Engineer: The target is a DUF7344 domain-containing protein from Halorubraceae: MTSQGLDACLELVADRRRRRIVRELRQTKDGEITVEALVDRLHDSEWAREDDSHLERDRIALHLHHNHLPKMADFDVVEYDADSGTVRYRPHERLEAILDSLPEESIPPSP

The starting antibody Fv, with heavy (HC) and light (LC) chains each numbered sequentially, is: VH: QVQLVQSGAEVVKPGASVKVSCKASGYTFIYGKMHWVRQAPGQGLEWIGSIRTAFEETNYAQKFQGRATLTVDTSISTAYMELSRLRSDDTAVYYCTRRKNNFSPNPRVWGKGTTVTVSS VL: DIVMTQTPLSLSVTPGQPASISCKSSQSLLYSKGYTDLSWYLQKPGQSPQSLIYKASNRVSGVPDRFSGSGSGTDFTLKISRVEAEDVGVYYCGQNIGGPPTFGSGTKVEIK

Predicted complex (target, then binder):
């Protein structure tokens, strides 16, 4: 792995919300999900919480479309088509190994 | 604009190895993956393999497993394809190719090709 | 591996007449609703392949509107409404949705 590649892995996994997105994608059948379905899963979880409030679905969608999914697509962790609102997880052995080595204290599991 | 500039033609002997380069520009090189495809004279297109650039994660067609090696040098934005134990039926034009951008399926950009001739 | 079958293997066309090329895949290329990663390429004599169509029907910028792609699932068609001399070459379909990328065998288009 290149030094820039290690930096990319660390950047991807440093964001707790992006770690949750990867874990949700790993649990989907065939690794395929719509952005709408992903929003629903995240809305029903701690991902959406800020203080005593809950992010609305449209705000979660904005985070996915404008931050997380484009960044993950840049590193080929997902195949993301904004036009159709579809996401396909592209398993990444090294990234998953890093995620699996992290302590669970900072990442709530999916229900 | 994405550009892929490949190294010049090679004439090599059977049993030798060849290493073809593909210098990329017009995008952030560590993003996405680079594919390698070859075309024998008068034949169609044949996929060799791909490399996820940032992670150096390779995937090879079964036919080329153990003979092809895909690498990258991110300091000069260059991808390489090395093919070992060459034989006459490896004579072909070798292309590097990638998507124009990393979002959604989109058109591909192709290098101009590198002719490799395996001759005794 | 997904097998891509093109027909015809060659096509001789009078200038100004239409041409139609078929590409059939051994498995559905439908990734999601309305999304199919099927591309068409033209390789002009002595050149590398160039993209004409992506996502089955999307014309690449700069490609003349006489080229159109259609189809879904396993059956795809490239149509040229009026063939011109510059359209000579070998046309390939290709997919990258399941396993290794694969290509059709090509259709050589000539002017008669």
């Amino acid at each position: 792995m290149t030094s820039q590649g290690l930096d990319a892995c660390l950047e991807l996994v440093a964001d707790r919300r992006r770690r949750r997105i990867v874990r949700e994608l790993r649990q989907t059948k065939d690794g395929e999900i719509t952005v709408e379905a992903l929003v629903d899963r995240l809305h029903d979880s701690e991902w959406a919480r800020e203080d005593d409030s809950h992010l609305e679905r449209d705000r979660i969608a904005l985070h996915l479309h404008h931050n997380h999914l484009p960044k993950m697509a840049d590193f080929d962790v997902v195949e993301y088509d904004a036009d159709s609102g579809t996401v396909r997880y592209r398993p990444h052995e090294r990234l998953e190994a890093i995620l699996d080595s992290l302590p669970e204290e900072s990442i709530p599991p999916s229900p | 604009q994405v550009q892929l500039v490949q190294s010049g033609a090679e004439v090599v002997k059977p049993g030798a190895s060849v290493k073809v380069s593909c210098k990329a520009s017009g995008y952030t090189f560590i993003y996405g993956k680079m594919h390698w495809v070859r075309q024998a004279p008068g034949q169609g297109l044949e996929w060799i393999g791909s490399i996820r650039t940032a992670f150096e994660e390779t995937n090879y067609a079964q036919k080329f497993q153990g003979r092809a090696t895909l690498t990258v040098d991110t300091s000069i934005s260059t991808a390489y394809m090395e093919l070992s134990r060459l034989r006459s039926d490896d004579t072909a034009v070798y292309y590097c190719t990638r998507r124009k951008n990393n979002f959604s399926p989109n058109p591909r950009v192709w290098g101009k090709g590198t002719t490799v001739t395996v001759s005794s | 591996d997904i097998v891509m079958t093109q027909t015809p293997l060659s096509l001789s066309v009078t200038p100004g007449q239409p041409a139609s090329i078929s590409c059939k895949s051994s498995q559905s290329l439908l990734y999601s609703k309305g999304y199919t990663d099927l591309s068409w390429y033209l390789q002009k004599p002595g050149q590398s392949p160039q993209s004409l169509i992506y996502k089955a029907s999307n014309r690449v910028s700069g490609v003349p509107d006489r080229f159109s792609g259609s189809g879904s699932g396993t059956d795809f068609t490239l149509k040229i409404s009026r063939v011109e001399a510059e359209d000579v070459g070998v046309y390939y379909c290709g997919q990258n949705i399941g396993g290794p990328p694969t290509f059709g065998s090509g259709t050589k288009v000539e002017i008669k």

Analyst: All structures and binding effects here are computed rather than measured.

Engineer: How does the mutant with HC p.Ser104Leu, HC p.Pro105Ile and LC p.Tyr31Met bind compared with the starting template?

Analyst: It is predicted to bind more weakly. In the template, HC Ser104 and Pro105 of CDR-H3 rest against target Asp81, while LC Tyr31 of CDR-L1 meets target Glu32 and Arg88. Greasier side chains may suit these charged surroundings poorly, but the mutant cannot be placed reliably, so its contacts are unknown.

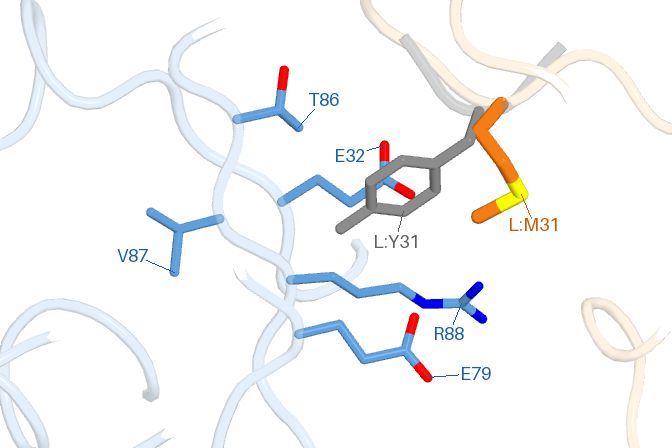
LC p.Tyr31Met near target Glu32 and Arg88, with the old side chain gray, the new one orange and target residues blue. Throughout, dashed lines are the polar contacts of just the one model drawn; some don't hold up in repeat predictions, and the text doesn't count them.

Engineer: Do LC p.Tyr31Arg and LC p.Lys33Phe reduce binding?

Analyst: No, they increase predicted binding, and this mutant becomes the template. LC Arg31 adds a salt bridge to target Glu32, though it lies near the like charge of target Arg88. LC Lys33 had no stable partner, whereas the phenylalanine lies across target Glu32, Ile33 and Thr34. Both charge pairing and added surface contact could contribute.

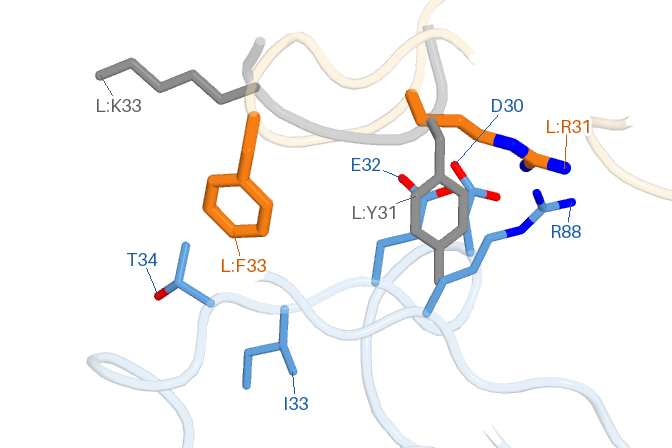
LC p.Tyr31Arg and p.Lys33Phe near target Glu32, Ile33, Thr34 and Arg88, with the old binder overlaid on the new pose.

Engineer: Is the mutant with HC p.Tyr31Asp, HC p.Arg99Gln and LC p.Phe33Leu an upgrade or a downgrade?

Analyst: A large predicted downgrade, with no dependable pose. It gives up the HC Tyr31 ring against target Asp74 and Phe75, the HC Arg99 salt bridge to target Asp76, and the LC Phe33 ring. Swapping in an acid and removing a base plausibly clashes with this acidic surface, but the replacements cannot be judged separately.

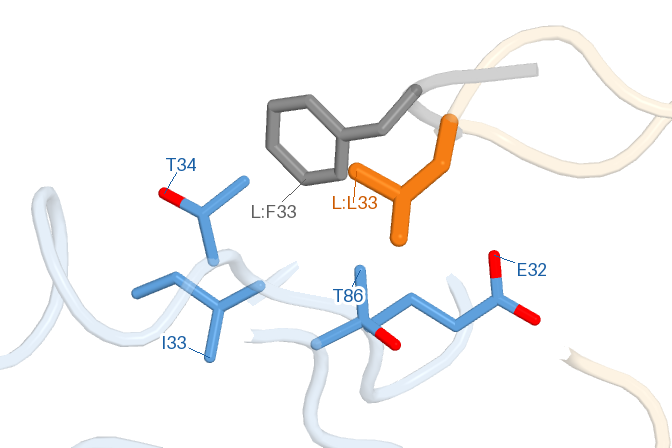
LC p.Phe33Leu beside target Glu32, Ile33 and Thr34.

Engineer: HC p.Lys33Ser, HC p.Asn102Phe and LC p.Asp37Tyr: good idea or bad idea?

Analyst: Good idea; predicted affinity rises sharply, making this the template. In CDR-H1, HC Lys33 formed a salt bridge with target Asp76 but sat near target Arg90. Serine hydrogen-bonds to that aspartate without the likely repulsion. HC residue 102 trades contact with target Asp74 for a backbone hydrogen bond to target Glu79. Where LC Asp37 had no steady partner, tyrosine hydrogen-bonds to target Glu32 and leans against target Arg88. Any of the three may drive the gain.

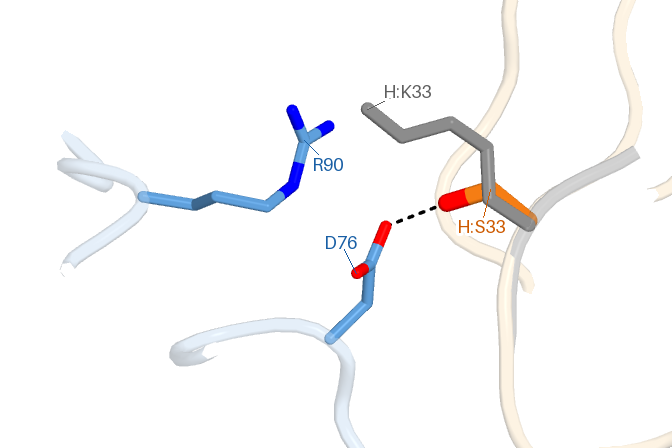
HC p.Lys33Ser beside target Asp76 and Arg90.

Engineer: How does the mutant with HC p.Tyr31Lys and HC p.Thr53His compare with the template?

Analyst: Its modelled binding is weaker. HC Lys31 gains a salt bridge to target Asp74 but loses the tyrosine's contact with target Phe75. In CDR-H2, HC His53 keeps the threonine's backbone hydrogen bond to target Gln4. CDR-H3 also loses hydrogen bonds to target Glu79 and Tyr80. The new charge pair apparently cannot offset these losses.

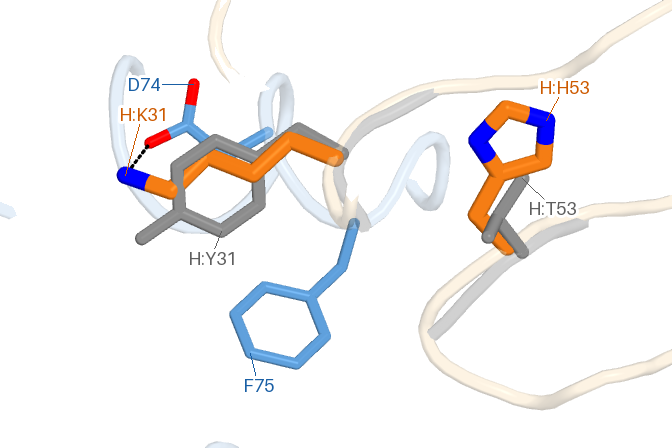
HC p.Tyr31Lys and p.Thr53His, with target Asp74 and Phe75.

Engineer: Do LC p.Ser32Thr and LC p.Tyr37Val reduce binding?

Analyst: Yes, the prediction is weaker. LC Thr32 still hydrogen-bonds to target Asp30, as serine did, while its backbone bond moves from that residue to target Glu32. LC Val37 loses the tyrosine's hydrogen bond to target Glu32 and only grazes target Arg88. The short, nonpolar valine seems the likelier cause.

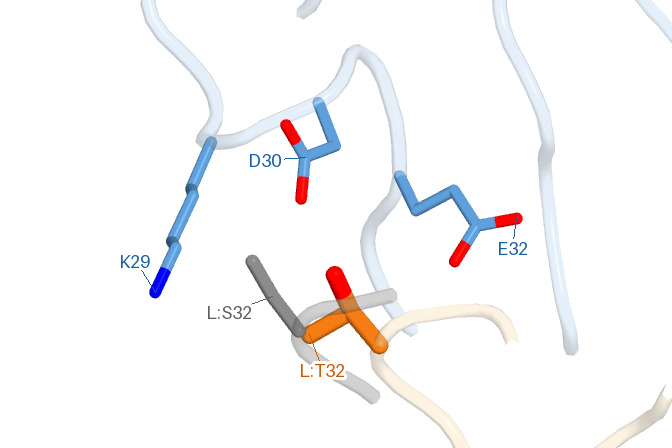
LC p.Ser32Thr near target Lys29, Asp30 and Glu32.

Engineer: Is the mutant with HC p.Phe103Ser and HC p.Asn106Glu an upgrade or a downgrade?

Analyst: A predicted downgrade. HC Phe103 covers target Glu79, Asp81, Thr86 and Arg88, all on strands, whereas serine reaches only the aspartate. HC residue 106 has no lasting contact before or after. Losing the ring probably matters, since even charged side chains offer carbon atoms for it to rest on.

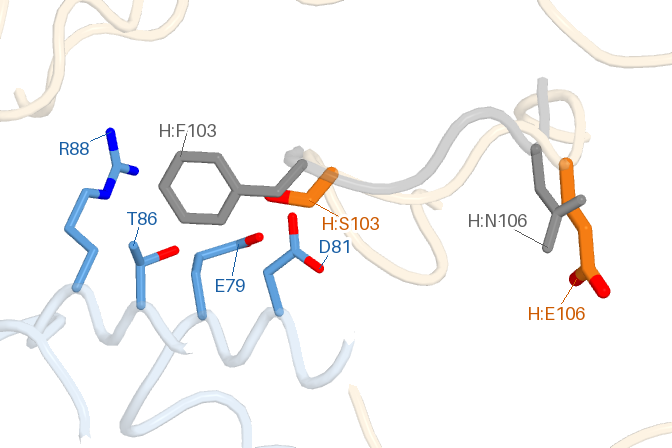
HC p.Phe103Ser and p.Asn106Glu, with target Glu79, Asp81, Thr86 and Arg88.

Engineer: HC p.Glu57Asp with LC p.Arg31Lys: good idea or bad idea?

Analyst: Good idea; computed affinity rises, and this becomes the template. HC Asp57 touches target His92 just as glutamate did. LC Lys31 stays against target Asp30 and Glu32, exchanging the arginine's salt bridge to that aspartate for a hydrogen bond to its backbone. Both replacements preserve charge, and the contacts don't clearly explain the gain.

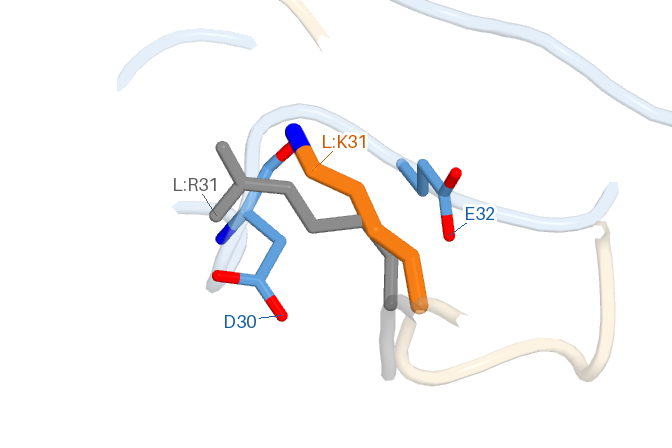
LC p.Arg31Lys beside target Asp30 and Glu32.

Engineer: How does the mutant with HC p.Ser33Thr and HC p.Phe102Leu bind relative to that template?

Analyst: More weakly, by prediction. HC Thr33 retains the hydrogen bond to target Asp76. HC Leu102 lies against target Asp74, as the original asparagine did, and lacks the backbone bond to target Glu79. HC Asn101 also loses its bond to target Tyr80. The phenylalanine may therefore help position the loop.

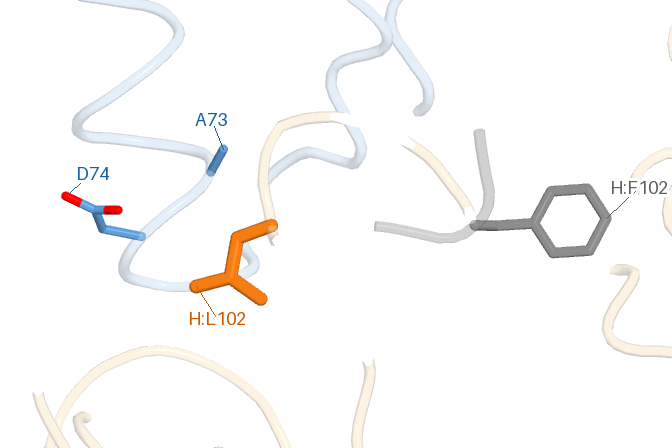
HC p.Phe102Leu near target Ala73 and Asp74, with the old binder overlaid on the new pose.

Engineer: Do HC p.Asn101Glu and LC p.Tyr37Thr reduce binding?

Analyst: Yes, predicted binding falls steeply. HC Asn101 hydrogen-bonds to the backbone of target Tyr80, and LC Tyr37 engages target Glu32 and Arg88; neither replacement finds a steady partner. Glutamate may be unwelcome near the target's acids, and threonine, despite its hydroxyl, seems too short to stand in for tyrosine.

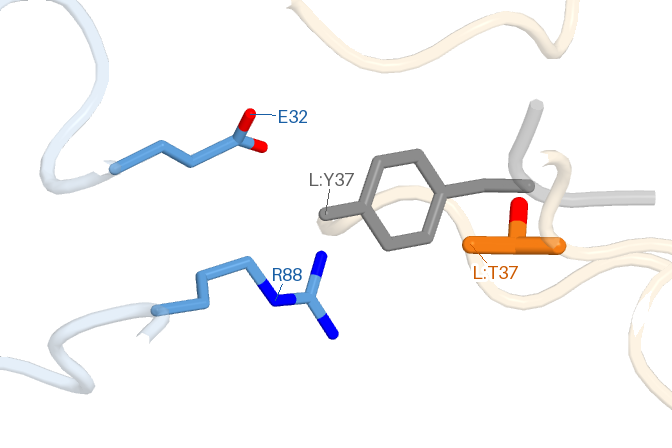
LC p.Tyr37Thr with target Glu32 and Arg88.

Engineer: Is the mutant with HC p.Tyr31Ser and HC p.Asn101Val an upgrade or a downgrade?

Analyst: A downgrade in modelled binding. HC Ser31 still touches target Asp74 but, like lysine earlier, misses target Phe75. HC Val101 has no amide to bond with the target Tyr80 backbone and makes no stable contact. HC Ser104 picks up a backbone bond to that tyrosine, apparently without making up the difference.

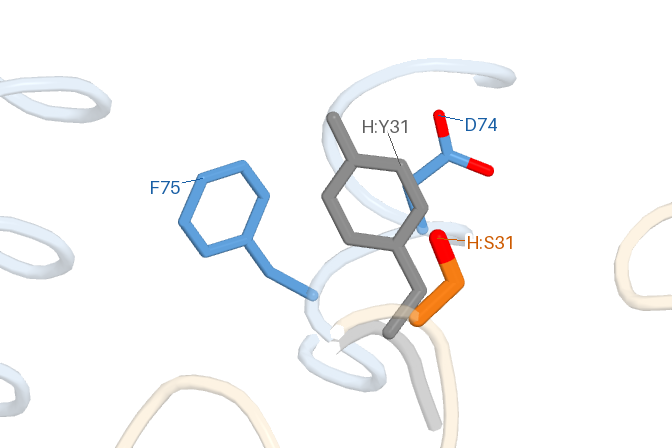
HC p.Tyr31Ser beside target Asp74 and Phe75.

Engineer: HC p.Arg99Glu with HC p.Phe103Ser: good idea or bad idea?

Analyst: Bad idea; predicted binding drops sharply. HC Arg99 only brushes target Glu79, while HC Phe103 covers target Glu79, Asp81 and Arg88. Neither new residue holds a contact. The drop exceeds that of the earlier mutant with this serine, perhaps because of the charge reversal near target acids, though the templates and accompanying replacements differ.

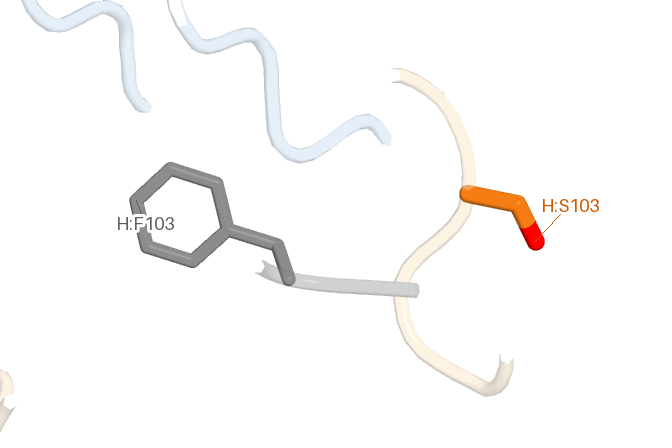
HC p.Phe103Ser, with the old binder overlaid on the new pose and no target residue close enough to draw.

Engineer: How does the mutant with HC p.Phe103Trp and LC p.Tyr37Phe compare with the template?

Analyst: It is expected to bind far more weakly. HC Trp103 leaves the phenylalanine's strand patch for target Pro70, and CDR-H3 loses its hydrogen bonds to target Glu79 and Tyr80. LC Phe37 touches target Glu79 and Arg88 but has no hydroxyl for target Glu32. Aromatic character alone seems insufficient: ring size, the hydroxyl or both may matter.

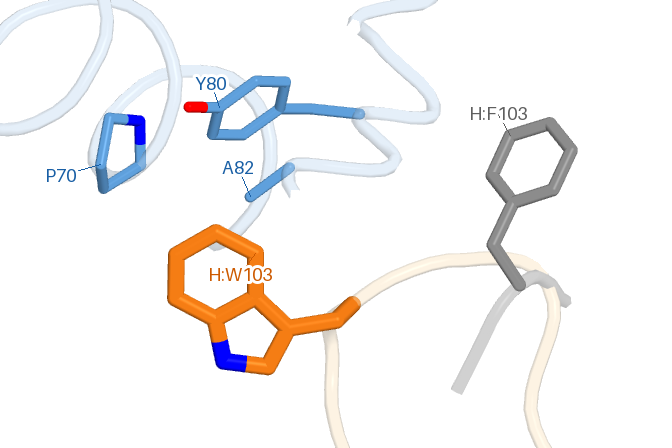
HC p.Phe103Trp near target Pro70, Tyr80 and Ala82, with the old binder overlaid on the new pose.

Engineer: Do HC p.Phe102Ile and HC p.Phe103Ile reduce binding?

Analyst: Yes, greatly, according to the prediction. HC Ile102 touches target Tyr80 instead of bonding to target Glu79. HC Ile103 keeps contact with target Glu79 and Asp81 and adds a backbone bond to target Tyr80, but misses target Arg88. Branched side chains may seat this loop less well than flat rings.

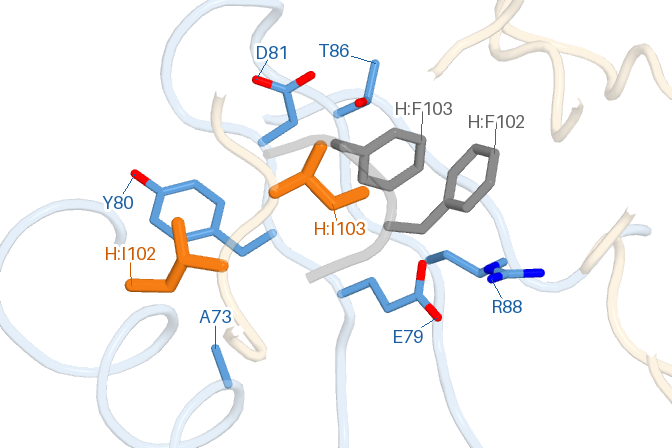
HC p.Phe102Ile and p.Phe103Ile near target Glu79, Tyr80, Asp81 and Arg88.

Engineer: Is the mutant with HC p.Arg52Met and LC p.Ile97Glu an upgrade or a downgrade?

Analyst: A large predicted downgrade, with a pose too uncertain to interpret. In the template, HC Arg52 of CDR-H2 hydrogen-bonds to the backbones of target Asp76, Arg90 and Pro91, a network methionine cannot supply. LC Ile97 of CDR-L3 bonds to target Arg88 through its own backbone, which glutamate could in principle still do. That makes the missing arginine the stronger suspect.

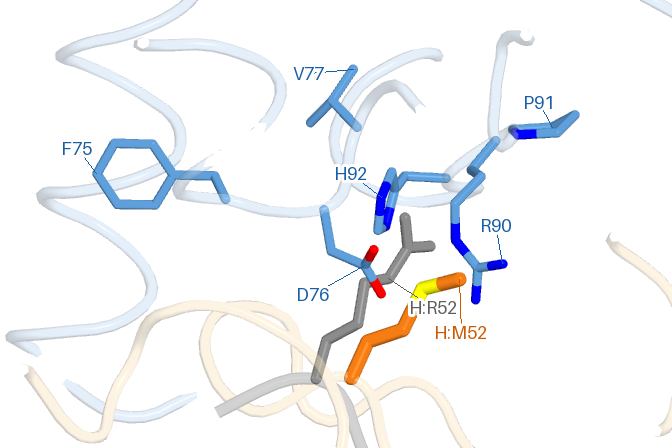
HC p.Arg52Met near target Asp76, Arg90, Pro91 and His92.

Engineer: Which design is best overall?

Analyst: The template carrying HC p.Lys33Ser, p.Glu57Asp and p.Asn102Phe with LC p.Tyr31Lys, p.Lys33Phe and p.Asp37Tyr. Its interface is confidently modelled, and its predicted binding is far stronger than the starting design's. Its sequence is: VH: QVQLVQSGAEVVKPGASVKVSCKASGYTFIYGSMHWVRQAPGQGLEWIGSIRTAFEDTNYAQKFQGRATLTVDTSISTAYMELSRLRSDDTAVYYCTRRKNFFSPNPRVWGKGTTVTVSS VL: DIVMTQTPLSLSVTPGQPASISCKSSQSLLKSFGYTYLSWYLQKPGQSPQSLIYKASNRVSGVPDRFSGSGSGTDFTLKISRVEAEDVGVYYCGQNIGGPPTFGSGTKVEIK

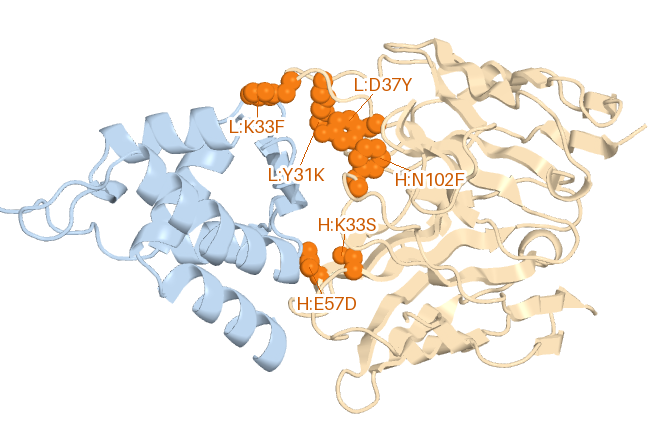
The whole final complex, with the target pale blue, the binder pale orange and side chains differing from the start as orange spheres.

Engineer: What does this target want from a binder?

Analyst: The predictions favor well-fitted rings and precise hydrogen bonds, although no replacement is tested alone. On the heavy chain, that means Tyr31 against target Asp74 and Phe75, a small hydroxyl at 33 for target Asp76, and Arg52 bonding to the target backbone. HC Phe55, never varied, contacts a largely hydrophobic patch including target Leu12, Phe75 and Val77. In CDR-H3, they favor asparagine at 101 and phenylalanines at 102 and 103, along target Glu79 to Asp81.

On the light chain, they favor lysine at 31 beside target Asp30 and Glu32, phenylalanine at 33 over target Glu32 to Thr34, and tyrosine at 37 spanning target Glu32 and Arg88. They disfavor mutants that shrink or reshape these rings, remove HC Arg52, or put acids at HC 31, 99 or 101. An extra salt bridge is no guarantee either, since several mutants with weaker predicted binding gain one.